The target is a DUF1311 domain-containing protein from Rhodobacterales. Its binding site is mostly helical, with a hydrophobic patch bordered by arginines and a short serine-bearing loop. We begin with a 66-residue helical minibinder. Every structure and binding effect here comes from computation rather than experiment.

Target sequence: MWGYRQMLAGMAVFSGFLVANTVPALAQMSPVEHAVSYLDACLETTDYAADQRDEAERSSSRYIAMSVLTSRLDTECLSTPLGYCEEGGQADPECLSAVMTEINDRAAKILSRLPEEIQGTGFAPRSYKRRLESARQGPDRTDNCEVPDAYSENYCEALESAMHLHSVRVLNRMVQSNSSENGDN

Starting binder: MVSIKEFLEAIDLIVELVEKPEEMSPASKERLVELIKGMNESQLELFLEAYEAVKEFQDEEDEDAE

Structure prediction before any mutation:
Amino acid sequence: MWGYRQMLAGMAVFSGFLVANTVPALAQMSPVEHAVSYLDACLETTDYAADQRDEAERSSSRYIAMSVLTSRLDTECLSTPLGYCEEGGQADPECLSAVMTEINDRAAKILSRLPEEIQGTGFAPRSYKRRLESARQGPDRTDNCEVPDAYSENYCEALESAMHLHSVRVLNRMVQSNSSENGDN
Amino acid sequence: MVSIKEFLEAIDLIVELVEKPEEMSPASKERLVELIKGMNESQLELFLEAYEAVKEFQDEEDEDAE
């Protein structure tokens, strides 16, 4: 792994380039609009990877590779937009609140469509039910959110909302994977 | 950077390389190198993580076959 990274180094990170083709629109967009645009484009990529995973055989190398892609992209897609609200090490609380509202709205929409249980053998139905019960309690709001004093309390809430949306998206994928196993796809 | 389709092509090629290296054509190896050269840092990091997961999975399969 270490030798491969040396051989592959040298390319710039292009996460923001997903919207670069709309440069005039980006020049006029607020930080919130940039964050939501990035979120939309990034989650589409994650959803594509998840679809490719579901098409692969469950006990195959391709399934493993696509599972890694889906997990890493999803968490990166949900945390990165919060950075668009930060300038010079300070976060704009109004921006964070607006992005958090968008994230919470998406989580609520998905959660409202989730079934009470899924069918199957093994641990999947029990795991789904436990995760669903946890997600229905909303974002995990704890008094121990540890961010530097330079960040507002809104940053902590927004990150908690991002993780909540991630957990709800995991539930949704469990439903989709269960449908694939049953031959509905 | 490469497109999502090119990225997934590279994933399929690395899976082939790990599972059946003797069956991989020189053209396929050359294509894989070309795709890797086109990746940005974020794509490379993700690709290497997927490669390591595939290799670990294959190593477990080999142990079970003993």
């Amino acid at each position: 792994m270490w030798g491969y990274r040396q051989m592959l180094a040298g390319m710039a990170v292009f996460s923001g380039f997903l919207v670069a083709n709309t440069v005039p629109a980006l020049a006029q967009m607020s930080p919130v609009e940039h964050a939501v645009s990035y979120l939309d484009a990034c989650l589409e990529t994650t959803d594509y990877a998840a679809d490719q995973r579901d098409e692969a055989e469950r006990s195959s190398s391709r399934y493993i590779a696509m599972s890694v892609l889906t997990s890493r992209l999803d968490t990166e897609c949900l945390s990165t937009p919060l950075g668009y609200c930060e300038e010079g090490g300070q976060a704009d609380p109004e921006c964070l609140s607006a992005v958090m509202t968008e994230i919470n709205d998406r989580a609520a929409k998905i959660l409202s469509r989730l079934p009470e249980e899924i069918q199957g053998t093994g641990f999947a139905p029990r795991s789904y039910k436990r995760r669903l019960e946890s997600a229905r309690q909303g974002p995990d709001r704890t008094d121990n959110c540890e961010v530097p004093d330079a960040y507002s309390e809104n940053y902590c809430e927004a990150l908690e909302s991002a993780m909540h949306l991630h957990s709800v998206r995991v539930l949704n994928r469990m439903v989709q994977s269960n449908s694939s196993e049953n031959g509905d796809n | 950077m490469v497109s999502i389709k090119e990225f997934l092509e590279a994933i399929d090629l690395i899976v082939e390389l790990v599972e059946k290296p003797e069956e991989m054509s020189p053209a396929s190896k050359e294509r894989l190198v070309e795709l890797i050269k086109g990746m940005n840092e974020s794509q490379l990091e993700l690709f290497l993580e997927a490669y390591e997961a595939v290799k670990e999975f294959q190593d477990e399969e080999d142990e079970d076959a003993e």

The binder's first helix lies against target Thr45, Tyr48, Met66 and Leu69, with binder Asp12 salt-bridged to target Arg62. Its third helix runs from target Arg72, paired with binder Glu49, past Ala65 to the Ser59–Ser60 loop. Mutations always belong to the binder, and each variant is compared with the baseline, the best design so far.

## Variant 1: positions 19, 40 and 48

Relative to the baseline, Glu19Tyr with Asn40Val and Leu48Val is predicted to bind worse. Only Glu19 had a steady contact, a hydrogen bond to target Ser61. Losing it may matter, but the variant has no reliable modelled placement to inspect.

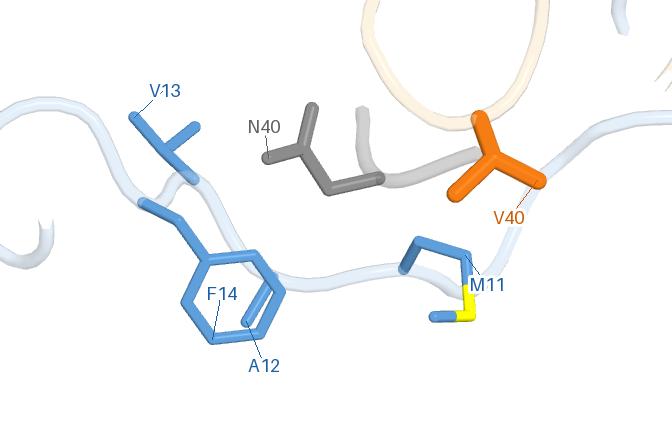
Asn40Val, overlaid on the earlier pose near target Met11 to Phe14, with the old side chain gray, the new one orange and target residues blue. Here and below, any dashes link polar atoms that lie close in one sampled model; the text counts only contacts that most of the models share.

## Variant 2: positions 11, 42 and 46

For Ile11Tyr, Ser42Gly and Leu46Pro, the predicted verdict is unfavorable. Ile11 rested on target Met66, and Leu46 on target Leu69, Arg72 and Leu73. The new arrangement is uncertain, though glycine and proline together could well destabilize the third helix.

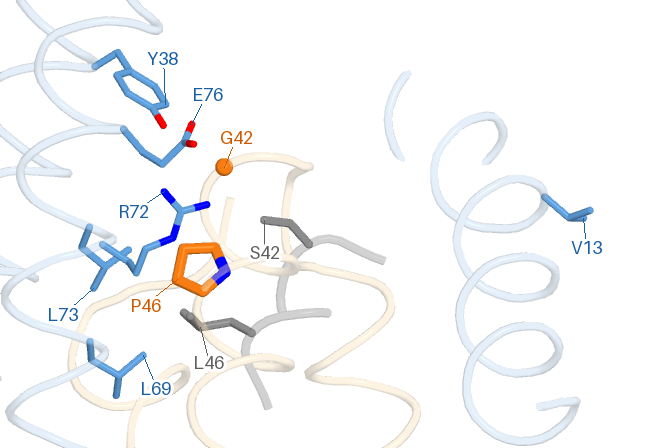
Leu46Pro and Ser42Gly near target Val13, Leu69, Arg72 and Leu73.

## Variant 3: positions 37, 41 and 48

If you make Lys37Glu, Glu41Ala and Leu48Ile, predicted binding goes down. None of the original residues steadily touches the target, and the variant finds no dependable pose, so contacts cannot explain this.

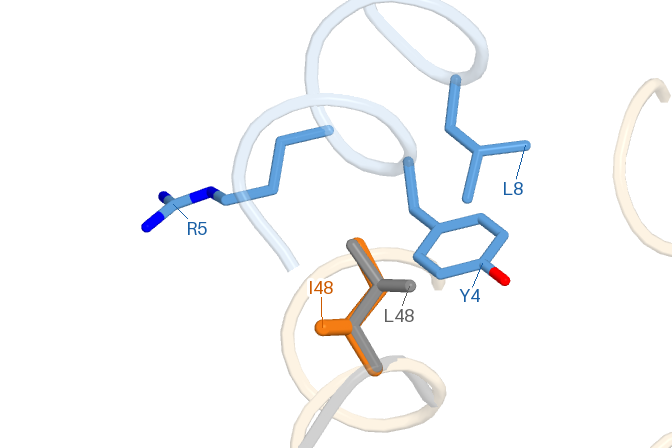
Leu48Ile, overlaid on the earlier pose near target Tyr4, Arg5 and Leu8.

## Variant 4: positions 42, 50 and 57

When Ser42Arg, Ala50Ile and Phe57His are applied, modelled binding strengthens greatly. Ala50 reached only target Ala65, whereas isoleucine also covers Val68 and Leu69, plausibly filling spare hydrophobic space. His57 keeps the phenylalanine's contacts with target Ser60, Ser61 and Ile64 and adds a hydrogen bond to the Ser59 backbone, so a polar ring seems to suit this loop.

Arg42 meets target Val13, where serine had no steady partner. The pose also shifts, and no mutation can take sole credit. All three enter the baseline.

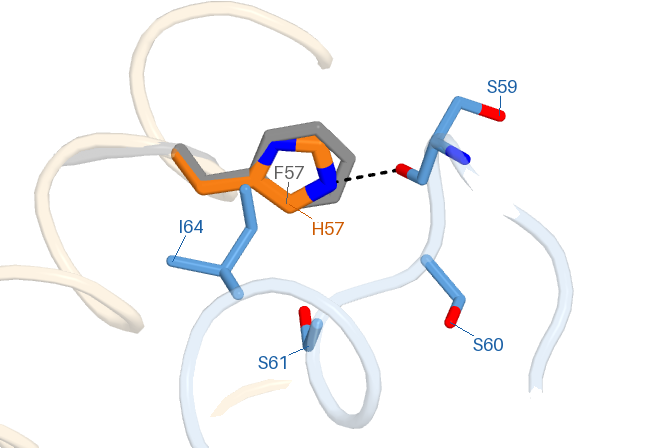
Phe57His beside target Ser59, Ser60, Ser61 and Ile64, with the old binder overlaid on the new pose.

## Variant 5: positions 12, 53 and 57

Against this baseline, Asp12Trp with Ala53Gln and His57Trp is expected to bind worse. Trp12 spreads over target Tyr48, Gln52, Arg62 and Met66 but gives up the Arg62 salt bridge. Trp57 loses the Ser59 hydrogen bond, while Gln53 leans on target Val68 in a shifted pose. Extra bulk apparently fails to repay the lost polar interactions.

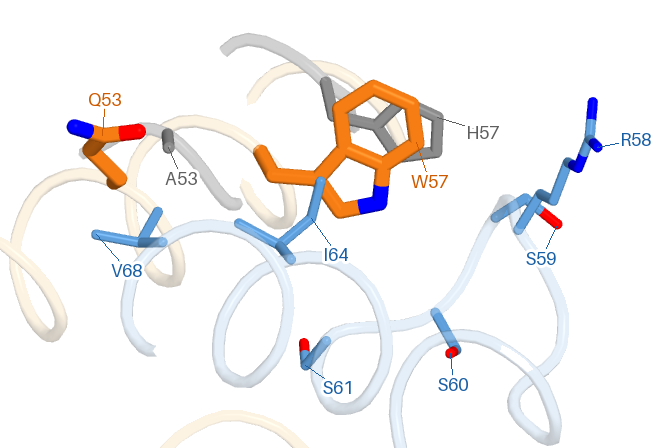
His57Trp and Ala53Gln near target Ser59, Ile64 and Val68.

## Variant 6: positions 46, 49 and 50

Looking at Leu46Tyr, Glu49Lys and Ile50Leu, the computed verdict is strongly unfavorable. The original residues together covered target Ala65, Val68, Leu69 and Arg72. No trustworthy pose emerges, but replacing Arg72's acidic partner with a positive charge is a reasonable suspect.

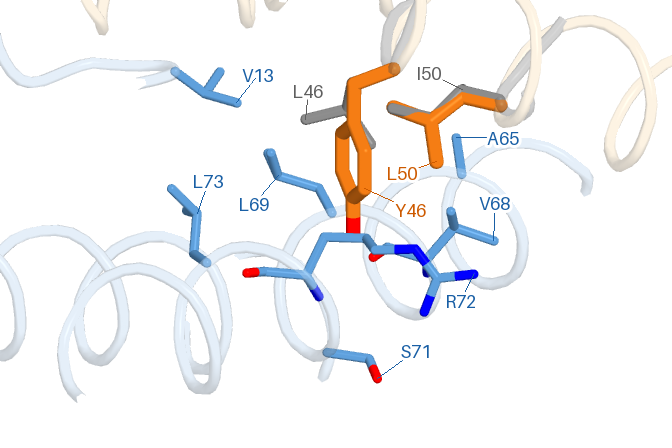
Leu46Tyr and Ile50Leu, overlaid on the earlier pose near target Ala65, Val68, Leu69 and Arg72.

## Variant 7: positions 19, 43 and 46

With Glu19Asp, Gln43Glu and Leu46His, predicted binding drops. Asp19 preserves the hydrogen bond to target Ser61, and position 43 still has no steady partner. His46 leaves target Arg72 to hydrogen-bond with Glu76, and the shifted binder loses contact with target Val13 and Gly16. The new bond seems a poor exchange for that packing.

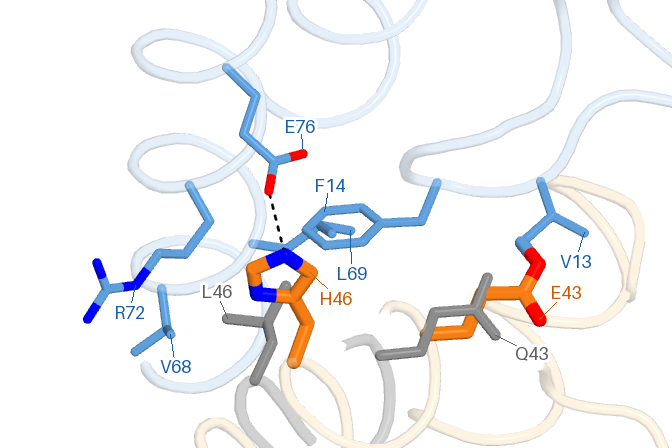
Leu46His and Gln43Glu near target Phe14, Arg72 and Glu76.

## Variant 8: positions 8, 49 and 54

Once Leu8Tyr, Glu49Lys and Val54Thr are in place, binding is expected to weaken. Tyr8 keeps leucine's partners, target Tyr48 and Met66, and adds others, including a hydrogen bond to the Thr45 backbone. Thr54 extends from target Ala65 to Ser61 and Ile64. But Lys49 puts a positive charge beside target Arg72, and repulsion in place of a salt bridge may outweigh those gains.

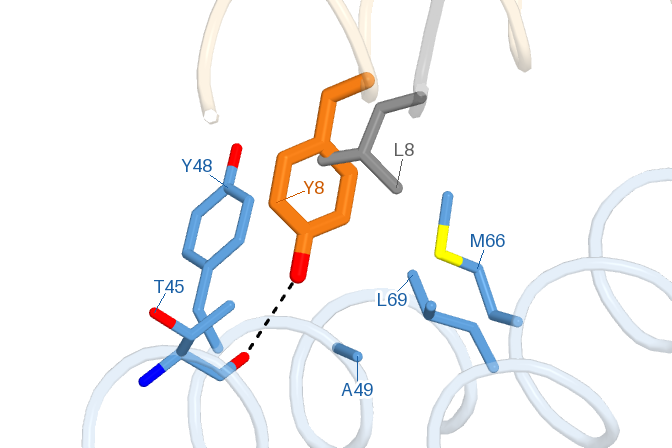
Leu8Tyr among target Thr45, Tyr48, Ala49, Met66 and Leu69.

## Variant 9: positions 1, 42 and 46

Compared with the baseline, Met1Val with Arg42Phe and Leu46Phe is predicted to bind worse. Val1 still touches target Gly16, Phe42 adds target Ala12 to Val13, and Phe46 adds target Leu69 to Arg72. With nothing visibly lost, the contacts leave this unexplained.

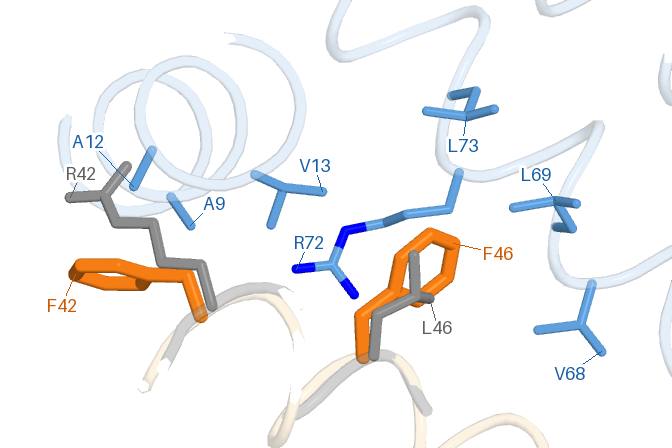
Leu46Phe and Arg42Phe near target Ala12, Val13, Leu69 and Arg72.

## Variant 10: positions 43, 49 and 57

For Gln43Trp, Glu49Leu and His57Ser, the predicted verdict is very unfavorable. Trp43 gains target Leu73, but Leu49, though still against target Val68 and Arg72, cannot form a salt bridge. Ser57 loses the backbone hydrogen bond and only grazes target Ser59 and Ile64. The pose shifts, plausibly because the third helix has lost polar anchors on both sides of its hydrophobic contact.

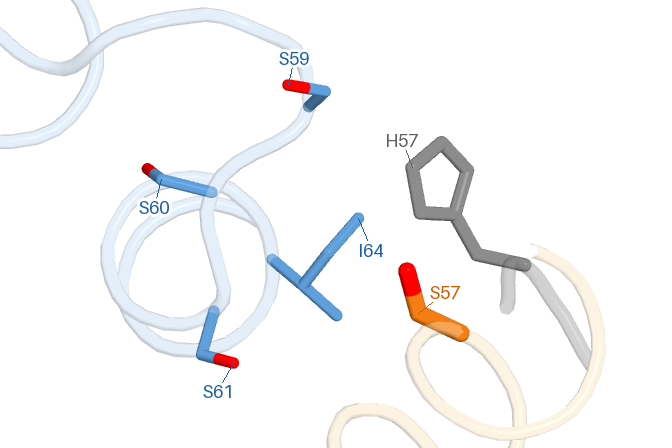
His57Ser beside target Ser59, Ser60, Ser61 and Ile64.

## Variant 11: positions 42, 49 and 50

If you introduce Arg42Lys, Glu49Leu and Ile50Val, computed binding falls. Lys42 moves from target Val13 to Glu76, and the smaller Val50 keeps isoleucine's partners. Leu49 again forfeits the bridge to target Arg72, while the shifted pose takes binder Leu8 and Ile11 off target Met66. Either loss could contribute.

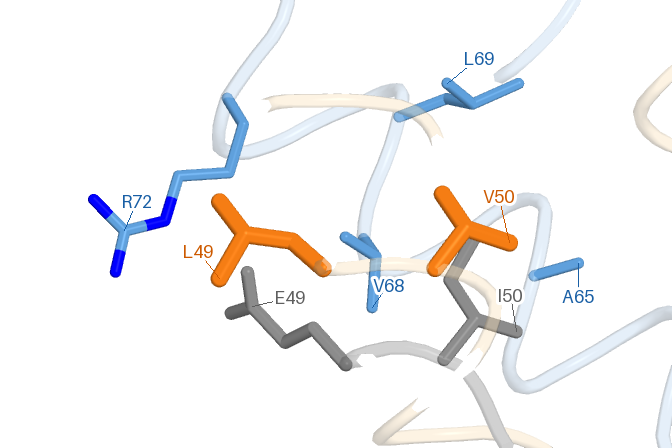
Ile50Val and Glu49Leu against target Ala65, Val68, Leu69 and Arg72.

## Variant 12: positions 8, 19 and 42

When Leu8Phe, Glu19Thr and Arg42Thr are applied, modelled binding stays about the same. Phe8 keeps target Tyr48 and trades Met66 for Ala49 and Leu69. Thr19 only brushes its former hydrogen-bond partner, target Ser61, while Thr42 leaves target Val13 and bonds to the Ser15 backbone. Gains and losses may cancel, and the baseline stands.

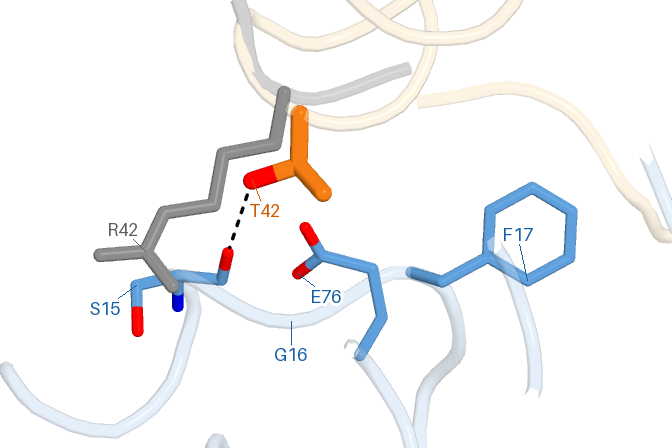
Arg42Thr near target Ser15, Gly16, Phe17 and Glu76, with the old binder overlaid on the new pose.

## Variant 13: positions 8, 11 and 19

Relative to the baseline, Leu8His with Ile11Leu and Glu19Arg is expected to bind far worse. Leu8 and Ile11 both lay against target Met66, and Glu19 bonded to target Ser61. The variant cannot be placed reliably, though polar histidine may suit that hydrophobic patch poorly.

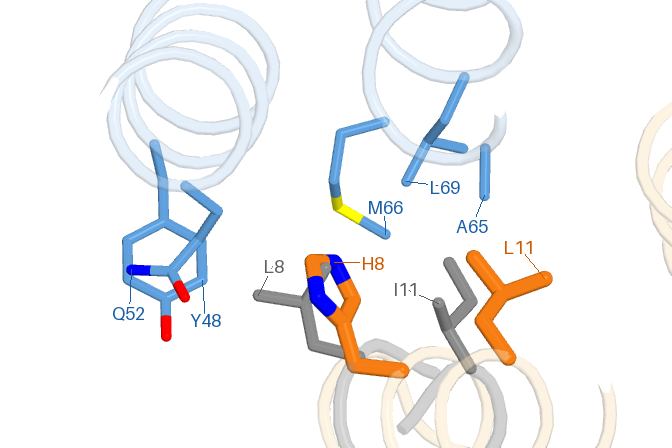
Leu8His and Ile11Leu near target Tyr48, Met66 and Leu69.

## Variant 14: positions 4, 5 and 48

Looking at Ile4Leu, Lys5Gln and Leu48Gln, the computed verdict is favorable. Position 4 moves from target Thr45 to Tyr48, and Gln5 hydrogen-bonds to that tyrosine, where lysine had no steady contact. Engaging both ring and polar group may explain the gain, although binder Leu8 lets go of it.

Binder Gln48, like the leucine before it, has no steady partner. Elsewhere, binder Gln43 gains target Phe14, and Arg42 leaves target Val13 and now pairs with Glu76. All three mutations are carried forward.

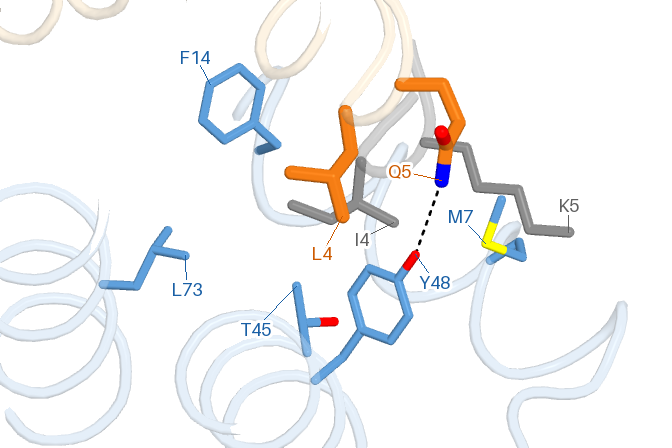
Ile4Leu and Lys5Gln near target Phe14, Thr45 and Tyr48.

## Variant 15: positions 11, 42 and 53

With Ile11Val, Arg42Gln and Ala53Gly, predicted binding goes down sharply. Val11 touches target Met66 more firmly than isoleucine did, but Gln42 gives up the Glu76 salt bridge for target Ala12 and Val13. Gly53 scarcely reaches the target and may loosen its helix. The pose shifts, pulling binder Phe7 and Gln43 off target Phe14, so several losses could be responsible.

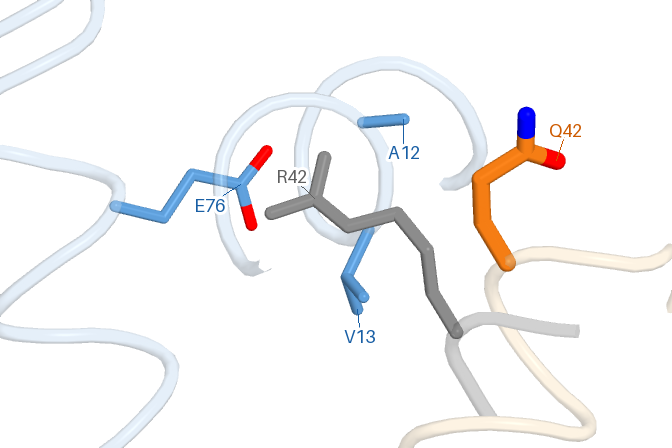
Arg42Gln near target Ala12, Val13 and Glu76.

## What the target favors

The best design is variant 14, carrying Ile4Leu, Lys5Gln, Ser42Arg, Leu48Gln, Ala50Ile and Phe57His. Its modelled interface is confidently defined, and it is predicted to bind far better than the start.

Final binder: MVSLQEFLEAIDLIVELVEKPEEMSPASKERLVELIKGMNERQLELFQEIYEAVKEHQDEEDEDAE

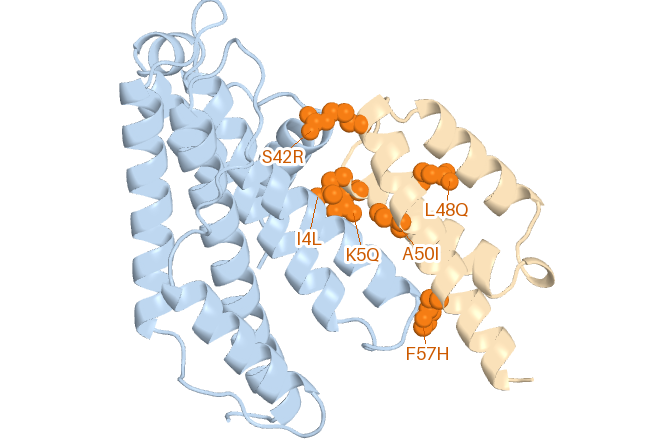
The final complex, with the target pale blue, the binder pale orange and side chains that differ from the start as orange spheres.

The predictions favor a hydrophobic center with polar anchors around it. In the center, binder Ile50 covers target Ala65, Val68 and Leu69, supported by Phe7 on target Phe14 and Leu69, Leu8 on Met66, and Leu46 along Arg72. Around it, the target appears to want acids at binder positions 12 and 49 for its Arg62 and Arg72, and histidine at 57 for its serine loop. Binder Leu4 and Gln5 suit target Tyr48. Binder Glu19 and Arg42 have partners in target Ser61 and Glu76, though threonines were tolerated at both in an earlier baseline.

Because mutations always came in groups, these preferences are inferences. Still, the predictions argue against removing or reversing the charge at binder position 49, replacing Leu46 or His57, putting glycine or proline in the third helix, and adding aromatic bulk merely to touch more surface.